Fitting a minibinder to a loop-rich site on a thioredoxin-like protein

How does a small helical protein grip a surface made largely of loops? Such a surface mixes greasy side chains, which favor burial, with exposed backbone groups, which need hydrogen-bond partners once water is displaced. That was the problem posed by this site on a thioredoxin-like protein from Dothideomycetes. All structures and binding effects described here were computed, not measured.

The target sequence: MNVALNRKRSASTPEPDDAGPRVSGIPFTEPLKRTKTEGELDEIDVISPSEAWPVDVPGILSSPTLPGPRGGNLQSHDNMANYAANSSILVFCVQGDNYQLHYNLLCSALPDLYALSPSLQAFVLCRDPSTHSPSTTAPFSLPLIQAVGPSYNHFVRLGLLHPIGGGLYPLDALVVVDARGRRRLVLPFGWGAGRHAGNAGGGRTVQSRLMEMLKGCIETLSHEP

The starting binder, 63 residues long: MTKDEKAEELYDKQGEQLVYYVLTIIKEGGSEEFKNVKNEDDVKKLMSEMKEDYLELFKMYVD

A model of the two together, with the target as the first chain:
Amino acid sequence: MNVALNRKRSASTPEPDDAGPRVSGIPFTEPLKRTKTEGELDEIDVISPSEAWPVDVPGILSSPTLPGPRGGNLQSHDNMANYAANSSILVFCVQGDNYQLHYNLLCSALPDLYALSPSLQAFVLCRDPSTHSPSTTAPFSLPLIQAVGPSYNHFVRLGLLHPIGGGLYPLDALVVVDARGRRRLVLPFGWGAGRHAGNAGGGRTVQSRLMEMLKGCIETLSHEP
Amino acid sequence: MTKDEKAEELYDKQGEQLVYYVLTIIKEGGSEEFKNVKNEDDVKKLMSEMKEDYLELFKMYVD
Repeated sequence: MNVALNRKRSASTPEPDDAGPRVSGIPFTEPLKRTKTEGELDEIDVISPSEAWPVDVPGILSSPTLPGPRGGNLQSHDNMANYAANSSILVFCVQGDNYQLHYNLLCSALPDLYALSPSLQAFVLCRDPSTHSPSTTAPFSLPLIQAVGPSYNHFVRLGLLHPIGGGLYPLDALVVVDARGRRRLVLPFGWGAGRHAGNAGGGRTVQSRLMEMLKGCIETLSHEP
Repeated sequence: MTKDEKAEELYDKQGEQLVYYVLTIIKEGGSEEFKNVKNEDDVKKLMSEMKEDYLELFKMYVD
């Protein structure tokens, strides 16, 4: 996918007037020159069905579930158990070894996402379960799907393979796959929002914008045929 | 399509995704992982340097 696709698709997708909330007015943030964050996120948009990558959903969901990060007992999980073909929207938390932000944000948003789309399912795609920590803010954990196996690589399938990592590591992202198995949204999280923007409100503003885009995407997709 | 042709297609697609991803990150405050990448040309250079590795890898996953 290239950034140019966003301008074509945005004609029918409501482009939020996200010049909006005066984020540029955060006066004491050291990365103030990054207040363009609001405007630059305008290039993230829901990908149209005709331009969206097909995703091998059965291939991903049939992959082994990795043991939990502190589970001494391997947990068998049937990733297909609650999946309703042609109805379930999927959210994949694509996670490398050291990034938990998007997982924690997703877990916090899930009640709202389920309210928008009751058959929605969410999963973590990771290579190494020992690097995954449970959310301290949510009373549940998401299944950890083995992202790299002998004959498959789900990071490649989603277009999120890290260019530096020998083919084993992802670009951290939240990915939405619609009920027809098409990749409709990619929310990048590789900048470590809190860390790279400092501890000031700029990072939290980016996080809020990305999560609003996620909710808007789910709402849009929930009304598609 | 041959495996080689399918792998080239994946390389092109992955390149487009990487351009999108990295340029979005740079505009949002940068990343330590991509601190030496400033623009689209730098992303394309990175992709070019990895092309042979990517093509070899992708041949393992295309059918």

The binder's first helix laid Y20 and Y21 around target P188, and L18 against target P163 and L171. The following loop reached target H162, while the second helix set F58 and Y61 near target V156. Each candidate was made from the running best, initially this design, and compared with it.

The first candidate, Y61->E in the second helix, underperformed in silico. The tyrosine had covered target S151, Y152, N153 and V156. Glutamate kept V156, hydrogen-bonded to the N153 backbone and formed a salt bridge with target R157. Those polar gains apparently did not repay the loss of a broad aromatic face.

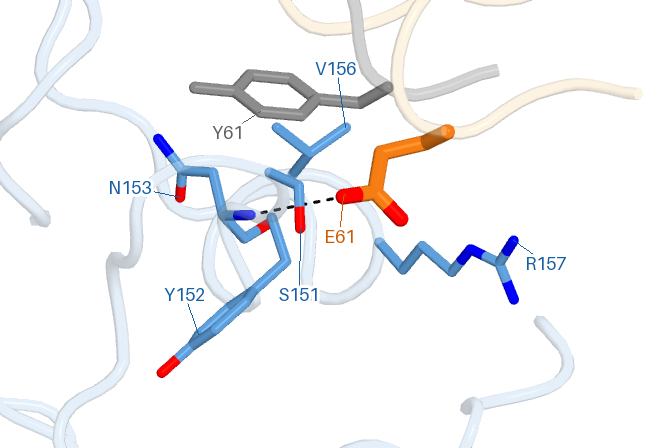
Binder Y61->E beside target S151, Y152, N153, V156 and R157, with the old side chain gray, the new one orange and target residues blue. Here and below, any dashes link polar atoms that lie close in one sampled model; the text follows the consensus of the predictions, so the two can differ.

With V19->I in the first helix, the modelled interface was about as good as before. Neither side chain made lasting contact with the target, so the extra carbon probably had little to offer, although the binder shifted. Valine stayed.

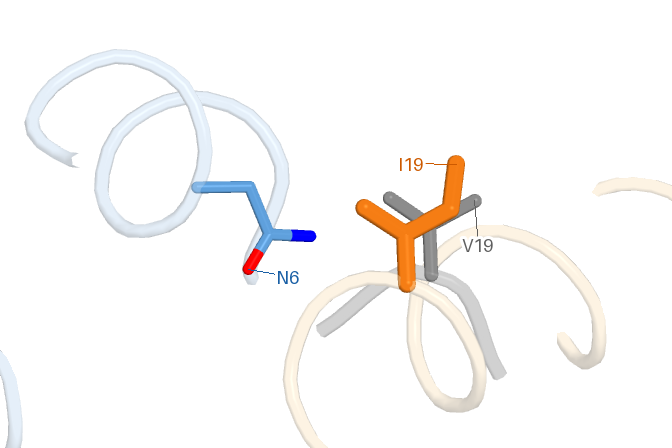
Binder V19->I, shown with target N6.

The swap Q14->M, in the same helix, was expected to hurt. Glutamine had rested against target G159 and L161 and hydrogen-bonded to their backbone. Methionine, which has no side-chain amide, touched only L161, and the binder moved, separating its K27 from target E43. The lost polar contacts may have mattered in this setting.

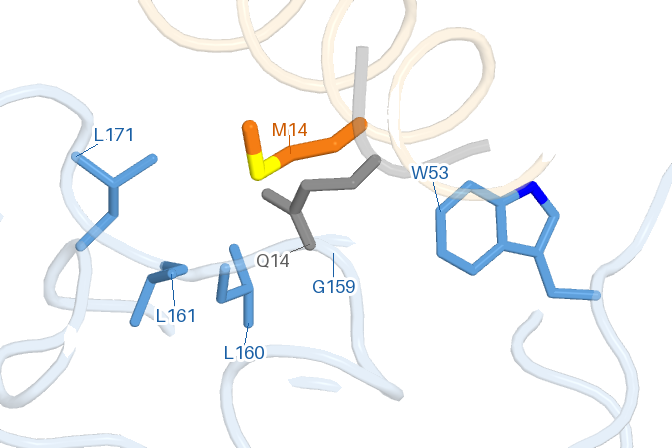
Binder Q14->M among target W53, G159, L160, L161 and L171.

In the binder's loop, G29->S made the modelled interface deteriorate. Glycine had no stable partner, whereas serine reached target H196, but the binder shifted and its F34 left target L171. Perhaps the loop relied on glycine's freedom to bend.

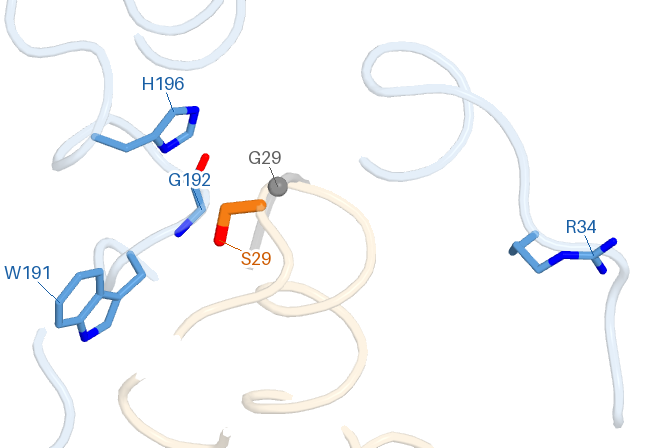
Binder G29->S with target R34, W191, G192 and H196.

Next, F58->I in the second helix underperformed in silico. Phenylalanine had spanned target V156 and L161, while the shorter, branched isoleucine reached only V156. Binder Q17 also lost its packing against target W53 and R183. The ring's reach seemed to help seat the binder, and the starting design remained the running best.

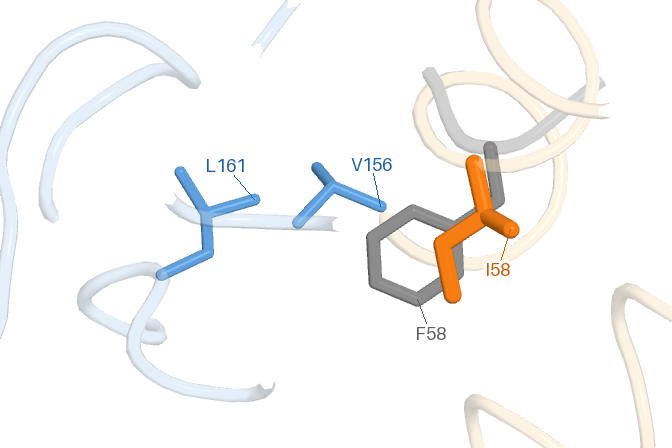
Binder F58->I beside target V156 and L161.

The candidate with E28->Q, at the end of the first helix, outperformed the running best in silico. Glutamate had lain against target T37, L41 and W191, with a hydrogen bond to the L41 backbone. Glutamine instead bonded to the backbone of target P188 and G190 and nestled against F189 and V206. An amide can donate hydrogen bonds to backbone carbonyls, as a carboxylate cannot, which plausibly suited this target loop. As the binder resettled, its Y21 also gained a hydrogen bond to target R183. The swap was carried forward.

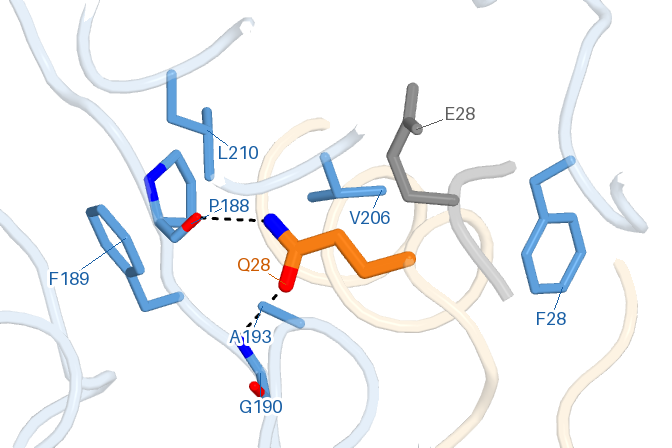
Binder E28->Q with target P188, F189, G190, V206 and surrounding residues.

On this new background, Q14->M was expected to hurt badly. Glutamine had by now been bonding to the backbone of target V156 and touching W53 and G159. Methionine lay against target G159 and L161 without that bond, and the binder moved, its F34 losing target I164. New nonpolar contacts along the first helix apparently did not compensate.

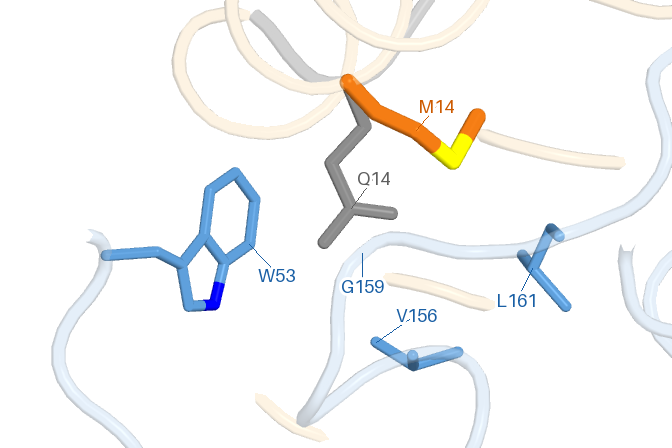
Binder Q14->M near target W53, V156, G159 and L161.

With V22->I in the first helix, the modelled interface improved. Valine had touched target P163, yet isoleucine had no regular target partner, and binder M47 and M50 lost their contacts with target P163 and I164, respectively. The contacts did not explain the gain. Isoleucine joined Q28 in the running best.

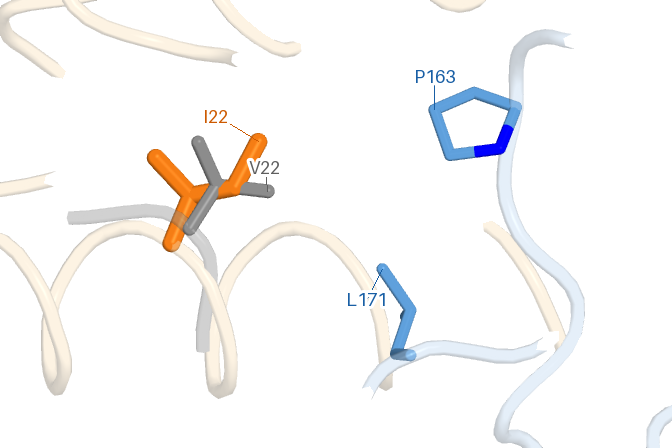
Binder V22->I with target P163 and L171.

Added to those swaps, Q14->M underperformed by a wide margin in silico. Methionine stayed against target G159 but gave up the hydrogen bond to the V156 backbone. Farther away, binder Q28 traded its bond to target G190 for one to Q207, and binder F34 came off target P163 and L171. The cost may have reflected this wider rearrangement.

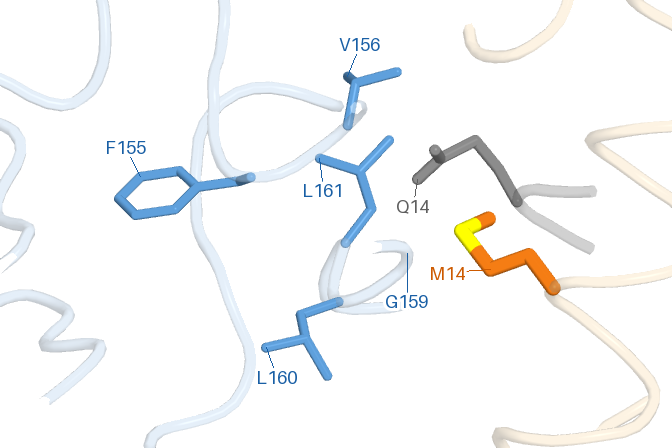
Binder Q14->M alongside target F155, V156, G159, L160 and L161.

In the second helix, Y54->L was expected to help. Tyrosine had leaned on target L161 and P163, which leucine only grazed, and binder F34 lost P163 too. Thinner contact offered no obvious explanation, though leucine's preference for helices may have contributed. This candidate became the running best, now carrying I22, Q28 and L54.

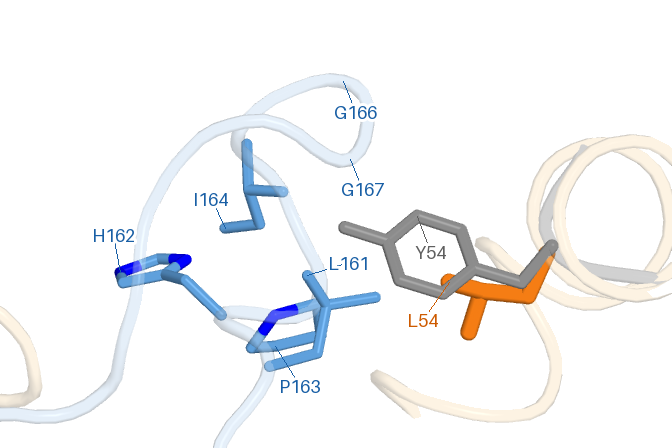
Binder Y54->L by target L161, H162, P163, I164, G166 and G167.

When Y61->E was tried on that design, the modelled interface deteriorated. Glutamate again bonded to the target N153 backbone and paired with R157, but the tyrosine's contact with target S151 vanished, and binder F58 slipped off target L161. On both backgrounds, this patch seemed to prefer a ring to a charge.

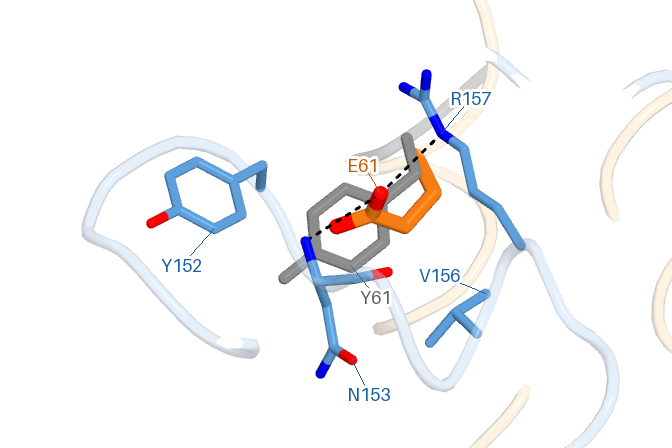
Binder Y61->E with target Y152, N153, V156 and R157, the old binder superimposed on the new pose.

The swap Y20->K in the first helix came out about even in silico. Tyrosine had bonded to the target V186 backbone and covered V186 and P188, whereas lysine merely brushed target E43. In the shifted complex, binder Q14, L18 and Y21 gained contacts with target W53, L160 and R183, respectively, possibly offsetting the losses. Tyrosine was retained.

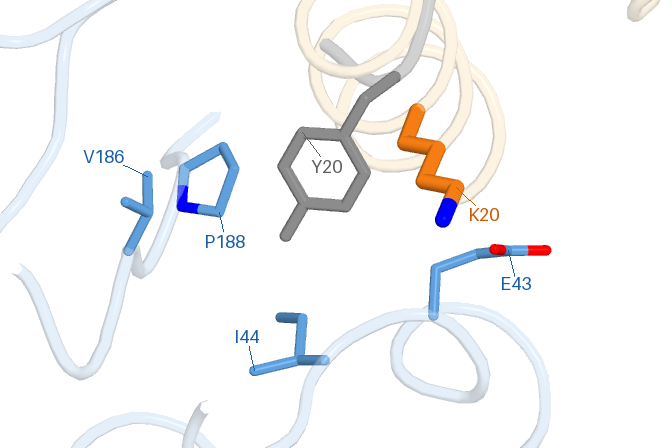
Binder Y20->K among target E43, I44, V186 and P188.

With G30->M in the loop, the modelled interface deteriorated sharply. Glycine had formed a main-chain hydrogen bond with the backbone of target G192. Methionine lost it and only skimmed target F189 and H196, while the salt bridge from binder K27 to target E43 broke. A bulky side chain probably prevented the close approach of the backbones.

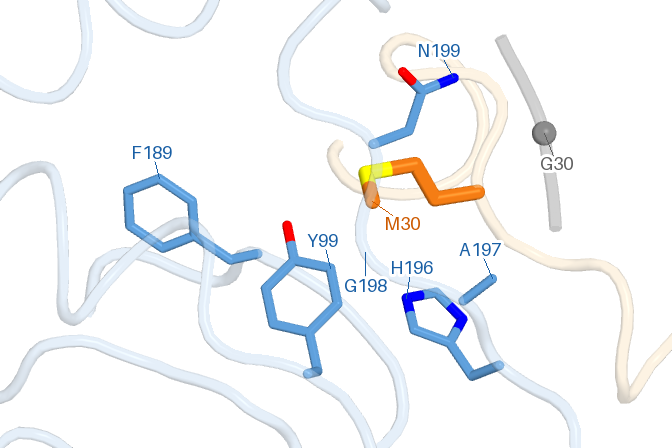
Binder G30->M with target F189, H196 and surrounding residues, the old binder overlaid on the new pose.

On the running best containing L54, Q14->M was expected to make little difference. Methionine touched target G159 and L161 and again lacked glutamine's bond to the V156 backbone, while binder T24 and K27 lost contacts with target I44 and E43. This time, however, the binder held its position, suggesting that the earlier penalties depended on its moving and not simply on the missing bond. Glutamine stayed.

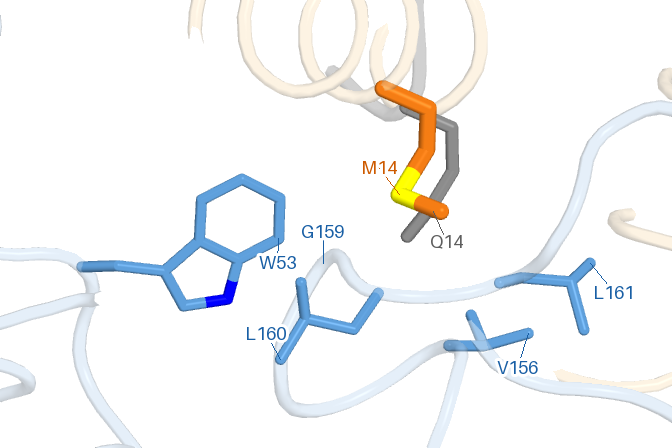
Binder Q14->M with target W53, V156, G159, L160 and L161.

The loop swap E33->L underperformed severely in silico. Glutamate had sat against target H162 and hydrogen-bonded to it. Leucine, unable to make that bond, lay against target W191 instead. The binder shifted, its Q28 losing the bond to target G190 and its L46 leaving target I164. The polar link to histidine had probably helped hold the loop in register.

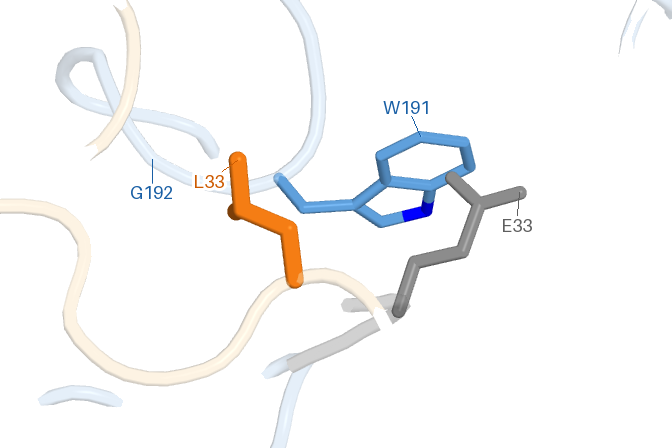
Binder E33->L near target W191 and G192, the old binder superimposed on the new pose.

The best design overall combined V22->I, E28->Q and Y54->L. It far outperformed the start in silico, and its interface was predicted with confidence.

Its sequence: MTKDEKAEELYDKQGEQLVYYILTIIKQGGSEEFKNVKNEDDVKKLMSEMKEDLLELFKMYVD

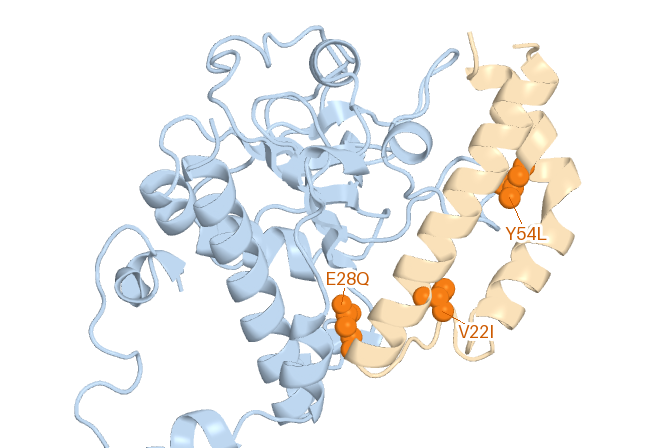
The whole final complex, with the target pale blue, the binder pale orange and the side chains that differ from the start as orange spheres.

So what did this target want? The predictions favored a binder that combined nonpolar packing with hydrogen bonds to exposed target backbone. On the first helix, L18 and Y21 covered the patch around target L171, Q17 bonded to target R183, and K27 paired with target E43. An amide at binder position 28 suited the backbone of target P188 and G190. Glutamine was the safer choice at binder position 14, while position 20 tolerated lysine.

In the binder's loop, the predictions favored glycine at 29 and 30 and a hydrogen-bonding glutamate at 33, facing target H162. On the second helix they favored aromatic rings at 58 and 61. They also preferred isoleucine at 22 and leucine at 54, though neither made much target contact. They argued against enlarging the loop glycines, removing those second-helix rings, or putting greasy side chains at 14 and 33, even where a swap offered a new contact or salt bridge.